Target, a response regulator transcription factor from a Solirubrobacterales bacterium: MLPTVTETARIVVCEDDEPTLELLCDHLTADRFATFPAPTASDAMRLCVYNQPDLMLLDLGLPDAAGLDLLREIRNPDRTVNRIDPGLGVIIVSGRSTERDRVRGLAEGADDYVLKPFSYGELLARINSVLRRRRSSHPVVQVGEIEINDIEHTVKVSGRYLRLSMKEYALLKVLAAEPSRVFSKEELLREVWGYRSMGHTRTLEAHCSRLRRKLDPDNGRYVVNCWGVGYRLVGP

Starting nanobody (VHH): QLQLVESGGGLVQAGGSMRLSCAASGSILFHIMGWHRQAPGKQRELVAAIFLGETDYDDSVKGRFTISRDNTKNTVYLQMNSLKVEDTAVYYCARTGIGYGGKYYWGQGTQVTVSS

A model of the two together, with the target as the first chain:
């Protein structure tokens, strides 16, 4: 079977001004990025947790939290929310531009800082620069014969590329973050689908079943159903 | 170690109001904060939760209870109005994360008793 998973870079646009958000998302989508609008810090956090973005465009003036507080959380993840890649590319896009503001944003861990108003061409060049640096430094995660390239969003098992849905990929990444740990059904639903209540266990079961078969069609050895508790990923 | 300290419980007559407070020893800004309750002989159940500007409520308390927070004081509140005898329980404050499940931090609880 031919390798079938290729992945466009996934960009969260964190901006509360709807006209600006729509304009940026339209341009980025036209340039073949997978674009995720986040008008609030709450939306941005959910997208970071559930969609594993490669880069965020971050306006500091969000309605529900200061954008620098969000950046700080991304860069220093709490143990309870550390499914966020702390190396996520972050470009601050701001209308406030003292040198102090720029220095502070970069010191808090932004990869770049862009002043409003900006040309889209300049922004695009800076986006590509950050993505290029991120790609060259990101390691392949390996669990047994499974290889996960988080930058390209590709998965191989024994050198064979797999076709995974977005949710199957996200599920694999959660399980692979702590191999052999048993994740409860509630945890997996929350981590992958964002639900706090247990209304959707059939969906989880279907995805675990498909993932198990895709990883090892003959024996299903990688995804283990821990009856009455949840699931874990093991290496052979 | 994060600590959660509830206060504000006590005895109140049906139809009355009460406000619970939960002070956290650390930041609550990017965490889900919740109130749970456990009536005698029953399992602990979620009552209300807050994450940034978003709230969620159990159907039994919608319109009567309001969860809110003050991030500068690392404190979450539960305003309980139109109290019913069925609301009698020990109320627990909880903190958990969005994405990495499993670890809940719990307070010691505060008793709320609603008399007829």
């Amino acid at each position: 079977m031919l390798p079938t998973v290729t992945e466009t870079a996934r960009i969260v646009v964190c901006e509360d001004d709807e006209p600006t958000l729509e304009l940026l998302c339209d341009h980025l989508t036209a340039d073949r990025f997978a674009t995720f609008p986040a008008p609030t810090a709450s939306d941005a956090m959910r997208l970071c947790v559930y969609n594993q973005p490669d880069l965020m465009l971050l306006d500091l003036g969000l309605p529900d939290a200061a954008g620098l507080d969000l950046l700080r959380e991304i860069r220093n993840p709490d143990r309870t929310v550390n499914r966020i890649d702390p190396g996520l590319g972050v470009i601050i896009v701001s209308g406030r531009s003292t040198e102090r503001d720029r220095v502070r944003g970069l010191a808090e861990g932004a990869d770049d800082y862009v002043l409003k108003p900006f040309s889209y061409g300049e922004l695009l060049a800076r986006i590509n620069s950050v993505l290029r640096r991120r790609r060259s430094s990101h390691p392949v995660v390996q669990v047994g014969e499974i290889e996960i390239n988080d930058i390209e969003h590709t998965v191989k098992v024994s050198g064979r590329y797999l076709r995974l849905s977005m949710k199957e990929y996200a599920l694999l990444k959660v399980l692979a973050a702590e191999p052999s740990r048993v994740f409860s059904k509630e945890e997996l639903l929350r981590e992958v689908w964002g639900y706090r209540s247990m209304g959707h266990t059939r969906t989880l079961e279907a995805h675990c079943s498909r993932l198990r078969r895709k990883l090892d069609p003959d024996n299903g050895r990688y995804v283990v159903n821990c009856w009455g508790v949840g699931y874990r990923l093991v290496g052979p | 170690q994060l600590q959660l300290v509830e206060s504000g419980g006590g005895l109140v007559q049906a139809g009355g109001s009460m406000r619970l407070s939960c002070a956290a020893s650390g930041s609550i800004l990017f965490h889900i904060m919740g109130w749970h309750r456990q009536a005698p002989g029953k399992q602990r159940e979620l009552v209300a939760a807050i994450f940034l500007g978003e709230t969620d409520y159990d159907d039994s308390v919608k319109g009567r209870f309001t969860i809110s927070r003050d991030n500068t004081k690392n404190t979450v509140y539960l305003q309980m109005n139109s109290l019913k005898v069925e609301d009698t329980a020990v109320y627990y404050c909880a903190r958990t994360g969005i994405g990495y499940g499993g670890k809940y931090y719990w307070g010691q609880g505060t008793q709320v008793t609603v008399s007829s």

The site centers on the target helix carrying Ala41, Ser42, Met45, Arg46 and Val49, together with a second helix carrying Asp69, Leu70 and Glu73 and the nearby loops. Binder Phe30 in CDR1 lies against both helices, CDR2 covers the first, and CDR3 reaches from target Val49 to the loop around target Asp78. Numbering is sequential along each chain and follows no antibody scheme. All structures and effects on binding are computed rather than measured, and may be mistaken. Each variant is built on the working design, the highest-ranked sequence up to that point.

Arg95→Tyr/Tyr100→Glu ranks far lower than the starting nanobody. In the starting CDR3, Arg95 forms a salt bridge with target Asp78 and Tyr100 rests against target Arg83. The swaps remove a positive charge and add a negative one, but the variant cannot be placed reliably on the target, and their separate effects are unresolved.

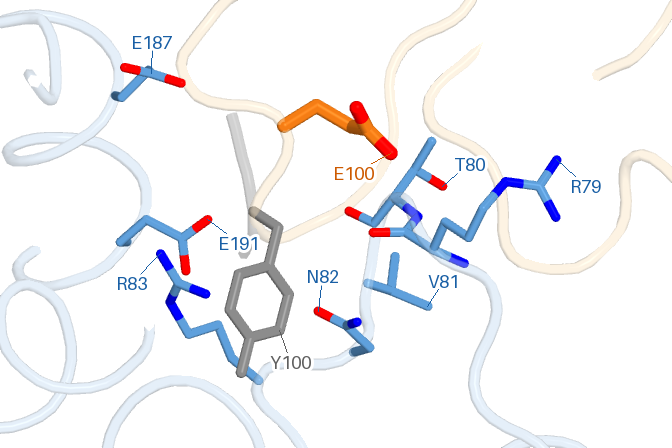
Tyr100→Glu is overlaid on the earlier pose near target Arg83, Glu187 and Glu191, with the old side chain in gray, the new one in orange and target residues in blue. Here and below, any dashes link polar atoms that lie close in one sampled model; a bond that most other predictions lack is treated as absent in the text.

Tyr100→Glu alone ranks about level with the start and is not kept. The contact with target Arg83 disappears, the glutamate finds no consistent partner, and the binder shifts. The preceding drop therefore seems to involve Arg95→Tyr in that setting, either alone or combined with Glu100.

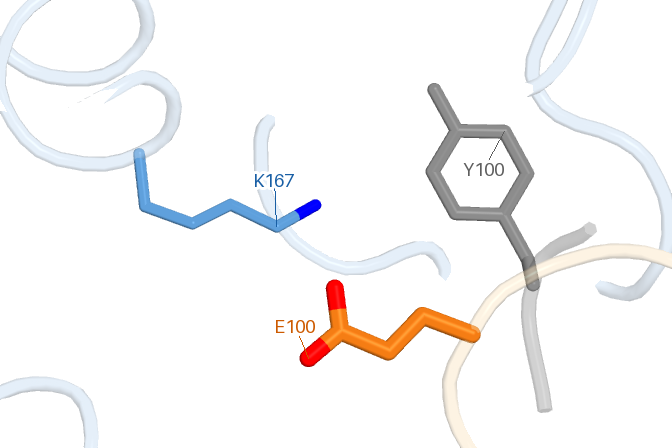
Tyr100→Glu is shown with target Lys167, the old binder superimposed on the new pose.

Tyr104→Asp is strongly disfavored by the calculation. This CDR3 tyrosine has no persistent target contact, so lost contacts do not explain why the binding mode becomes uncertain. The ring may support the binder's own loop, or the added negative charge may be poorly tolerated.

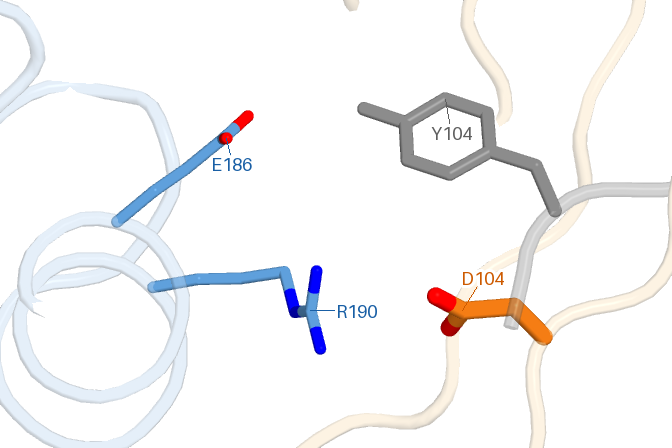
Tyr104→Asp is shown with target Glu186 and Arg190.

With Leu29→Tyr/Phe30→Ser, predicted affinity is lower. In CDR1, Leu29 lies against target Asp69, while Phe30 fits among target Met45, Ala65, Asp69, Leu70 and Glu73. A small polar serine is unlikely to cover that partly nonpolar patch as a phenyl ring does, although neither swap is isolated and the variant has no dependable placement.

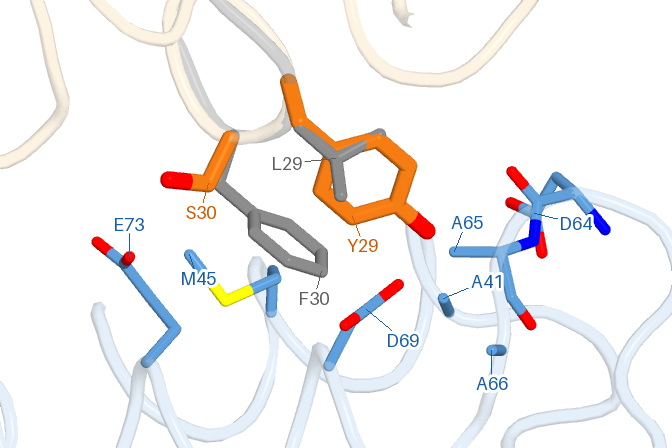
Leu29→Tyr/Phe30→Ser is overlaid on the earlier pose beside target Met45, Ala65, Asp69 and Glu73.

Gly99→Arg underperforms in silico by a wide margin. The CDR3 glycine only grazes target Val49, and with arginine there the complex is no longer well defined. A long, charged side chain may be hard to accommodate at this point in the loop.

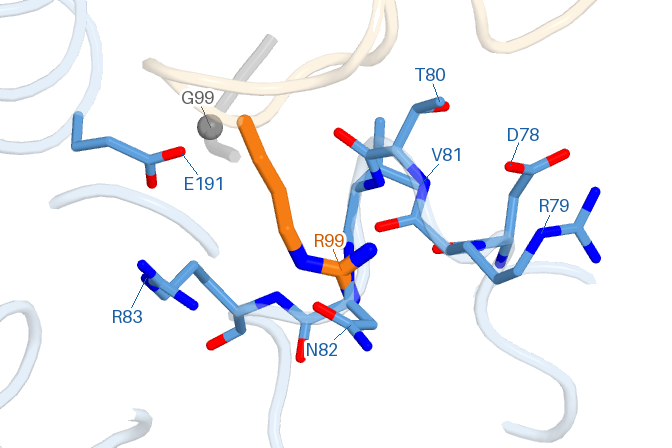
Gly99→Arg is overlaid on the earlier pose beside the target loop from Asp78 to Arg83.

Gly53→Lys outperforms the start in silico and becomes the working design. Where the CDR2 glycine merely brushes target Asp64, lysine lies against that residue and forms a hydrogen bond to the backbone of target Pro63. Its reach probably extends the interface onto this loop, and its positive charge suits an acidic neighbor, though no salt bridge is modelled.

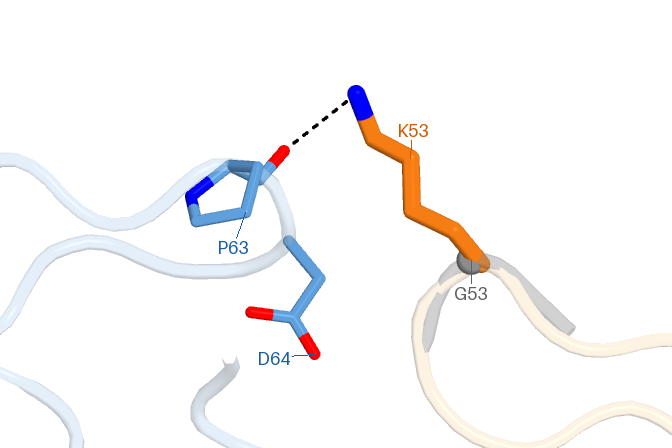
Gly53→Lys is shown with target Pro63 and Asp64, the old binder superimposed on the new pose.

Phe30→Arg/His31→Leu ranks far below the working design. Before the swaps, Phe30 occupies the patch around target Met45 and Leu70, its backbone bonds to target Asn82, and His31 sits against target Val81. No trustworthy arrangement emerges afterward. Burying a charge against methionine and leucine is plausibly costly, but the loss of the histidine may also contribute.

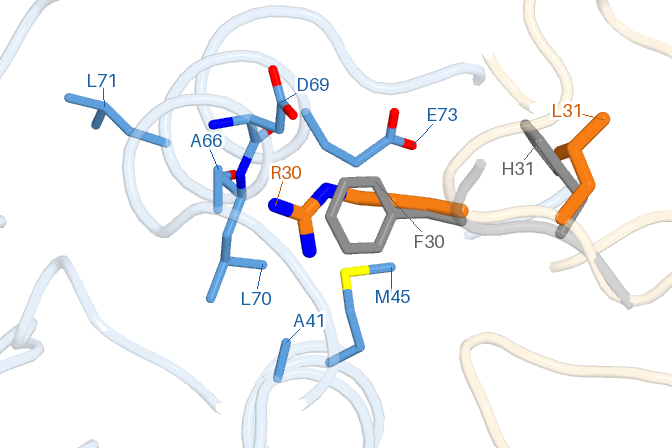
Phe30→Arg/His31→Leu is overlaid on the earlier pose with target Met45, Asp69, Leu70 and Glu73.

The calculation disfavors Glu54→Asp/Tyr104→Leu. Glu54 in CDR2 makes a hydrogen bond to target Ser42 and a salt bridge to target Arg46. Aspartate, one methylene shorter, keeps only the hydrogen bond, and the bridge from binder Arg95 to target Asp78 also disappears. Insufficient reach is a reasonable explanation, but an indirect effect of Leu104, which like the tyrosine has no stable target partner, remains possible.

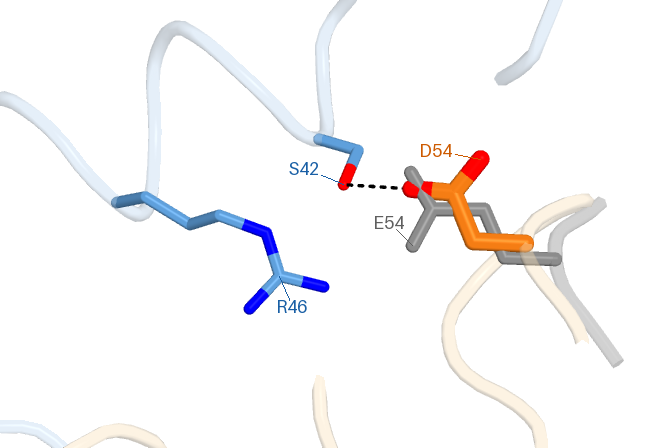
Glu54→Asp is shown with target Ser42 and Arg46.

Gly97→Lys/Lys103→Gly has much lower predicted affinity. Both original CDR3 residues skim a target loop, Gly97 at target Val81 and Asn82, and Lys103 at target Thr80 and Val81. Such light contacts explain little, and the variant's position is uncertain. Moving a glycine, with its unusual backbone freedom, may reshape CDR3.

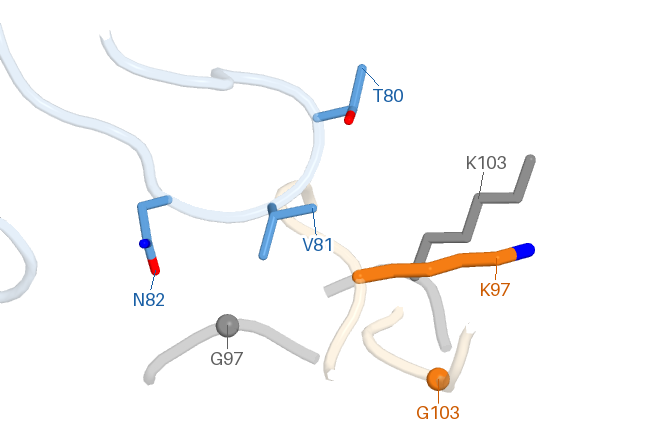
Gly97→Lys/Lys103→Gly is overlaid on the earlier pose with target Thr80, Val81 and Asn82.

Phe51→Tyr/Glu54→Tyr falls far down the ranking. In the working design, Phe51 presses against target Ser42 and Met45, while Glu54 bonds to target Ser42 and Arg46. The variant yields no reliable complex. Tyrosine cannot replace the glutamate's salt bridge, and the new hydroxyl at binder position 51 may add a separate cost.

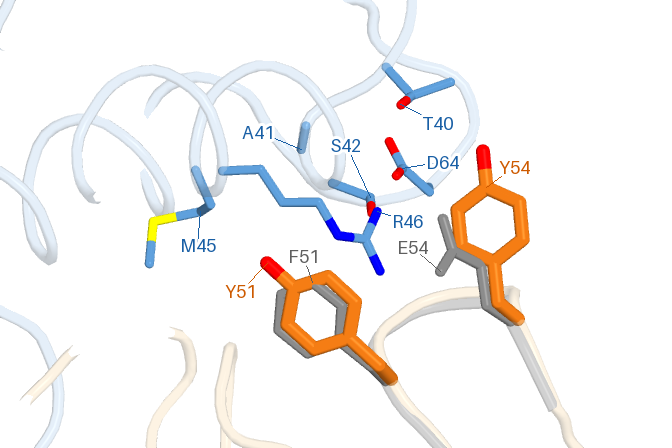
Phe51→Tyr/Glu54→Tyr is overlaid on the earlier pose with target Ser42, Met45 and Arg46.

Gly99→Ala leaves predicted affinity essentially unchanged, and the working design stays as it is. Alanine makes the same glancing contacts as glycine, with target Val49, Tyr50, Val81 and Asn82. The position appears to accept a methyl group far more readily than the bulk and charge of arginine.

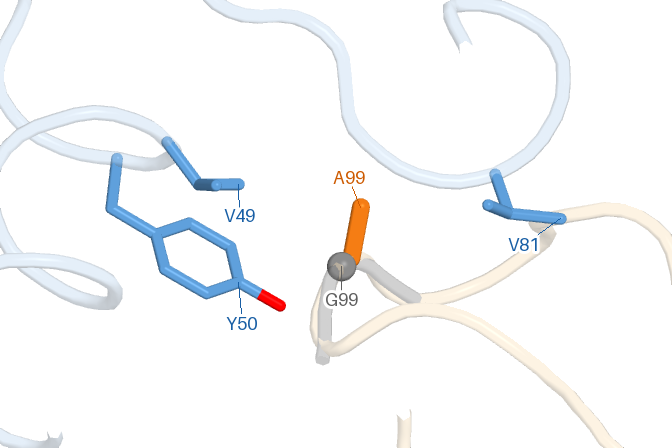
Gly99→Ala is shown with target Val49, Tyr50 and Val81.

Gly99→Ala/Gly102→Ser is favored by the calculation, and both swaps are carried forward. The contacts do not account for the gain: Ala99 only brushes target Val49 and Tyr50, Ser102 keeps a faint contact with target Val81 but not Thr80, and binder Lys53 loses its bond to target Pro63. Since Ala99 alone is neutral, the benefit points to Ser102 or the combination, perhaps through a less flexible CDR3.

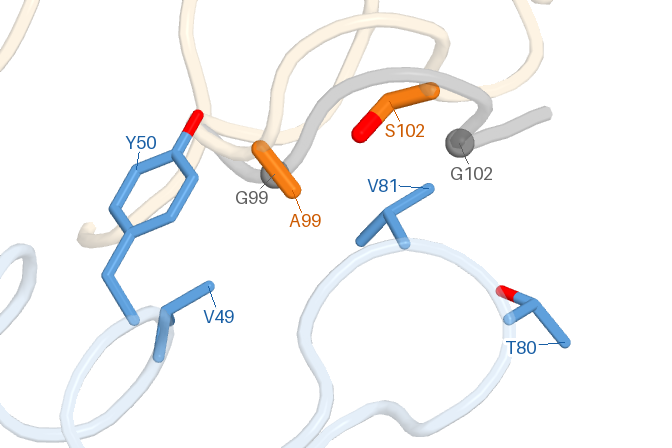
Gly99→Ala/Gly102→Ser is shown with target Val49, Tyr50, Thr80 and Val81.

For Glu54→Ser, predicted affinity is much lower. Serine retains neither the hydrogen bond to target Ser42 nor the salt bridge to target Arg46, and a restored bond from binder Lys53 to target Pro63 does not compensate. This single swap supports the inference that the position needs a carboxylate long enough to reach both partners.

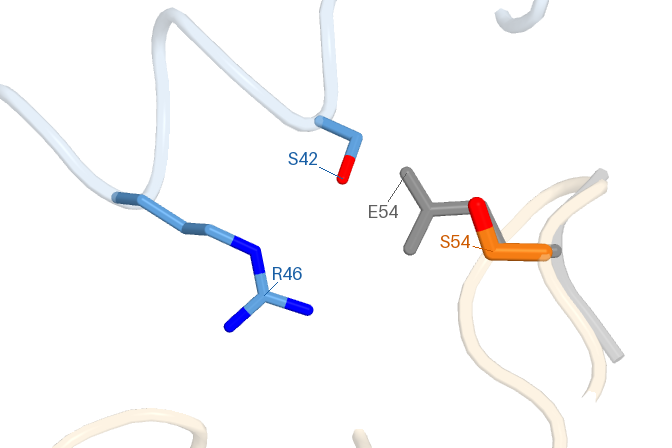
Glu54→Ser is shown with target Ser42 and Arg46.

Lys53→Gly/Ile98→Leu underperforms in silico. Glycine gives up most of the contact with target Asp64. Leu98 preserves the isoleucine's packing against target Met45, Arg46 and Val49 and its backbone hydrogen bond to target Tyr50, but loses the one to target Asn82. Binder Ser102 gains a bond to the backbone of target Val81. The decline agrees with the earlier benefit of Lys53, although Leu98 may share the cost.

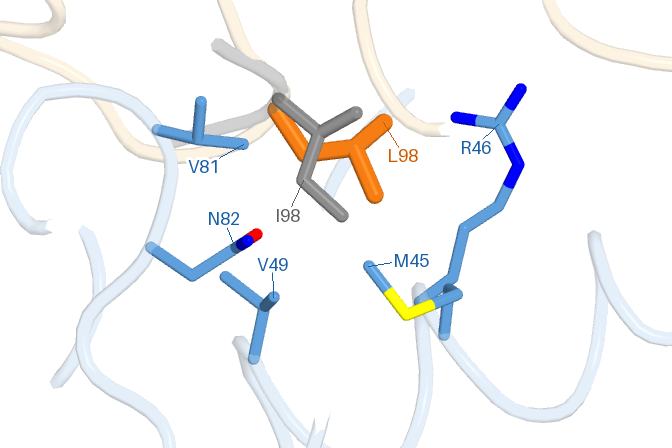
Ile98→Leu is shown with target Met45, Arg46, Val49 and Asn82, the old binder superimposed on the new pose.

Ala99→Pro ranks lower than the working design. Proline sits more closely against target Tyr50 than alanine does, binder Ile98 also gains packing there, and binder Lys53 again bonds to target Pro63. However, the backbones of binder Ile98 and Tyr100 both lose their hydrogen bonds to target Tyr50. The rigid proline ring probably distorts the loop at a cost that the added packing cannot repay.

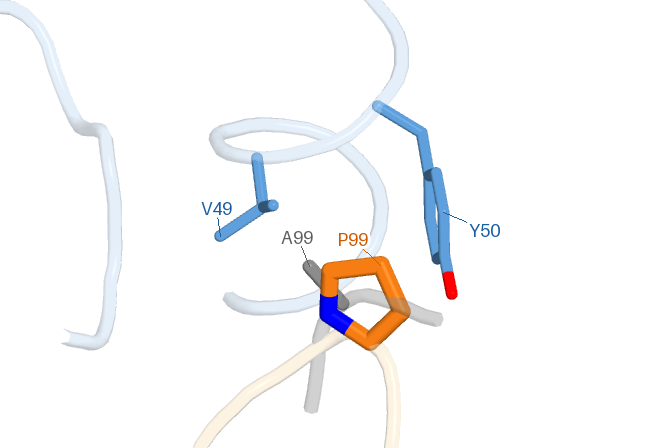
Ala99→Pro is shown with target Val49 and Tyr50.

With Arg95→Tyr/Tyr100→Phe, predicted affinity is higher, and both swaps enter the working design. By this stage Arg95 has no salt bridge and only skims target Thr80 and Val81, whereas Tyr95 settles against that valine. Phe100 keeps the backbone bond to target Tyr50, while its packing moves from that tyrosine to target Arg196. Elsewhere, binder His31 leaves target Val81 to pack and hydrogen-bond with target Asp78, binder Ile98 gains packing against target Tyr50, and binder Phe30 loses its backbone bond to target Asn82. Neither swap can be credited alone. The contrast with Arg95→Tyr/Tyr100→Glu may reflect the different residue at position 100, or the fact that the arginine now has less to lose.

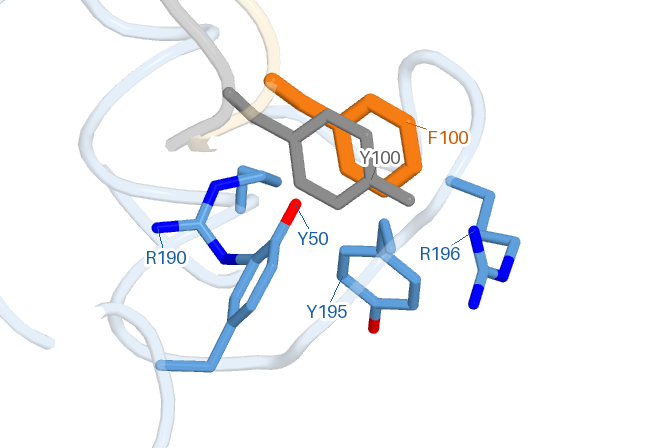
Tyr100→Phe is shown with target Tyr50, Arg190, Tyr195 and Arg196, the old binder superimposed on the new pose.

The best design overall carries Gly53→Lys/Arg95→Tyr/Gly99→Ala/Tyr100→Phe/Gly102→Ser, ranks far above the start and has a confidently predicted interface: QLQLVESGGGLVQAGGSMRLSCAASGSILFHIMGWHRQAPGKQRELVAAIFLKETDYDDSVKGRFTISRDNTKNTVYLQMNSLKVEDTAVYYCAYTGIAFGSKYYWGQGTQVTVSS

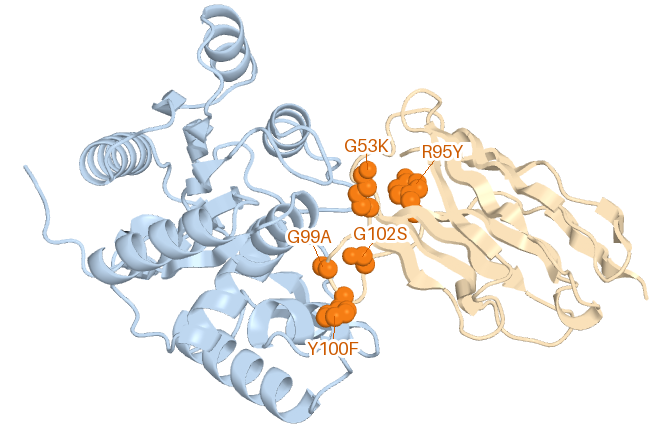
The final complex is shown with the target in pale blue, the binder in pale orange and the side chains that differ from the start as orange spheres.

Against this target, the predictions favor a binder that surrounds target Met45 with hydrophobic side chains, here the aromatic Phe30 and Phe51 and the branched Ile98, although each of these is varied only alongside another swap. In CDR2 they favor glutamate at position 54, reaching target Ser42 and Arg46, and lysine at 53, lying against target Asp64. In CDR3 they favor the aromatic pair Tyr95 and Phe100, the small residues Ala99 and Ser102, retention of Tyr104, and a backbone able to hydrogen-bond to target Tyr50. They disfavor a shorter or uncharged residue at binder position 54, arginine or proline at 99, and aspartate at 104, as well as the paired swaps that put a polar or charged residue at 30 or exchange Gly97 and Lys103.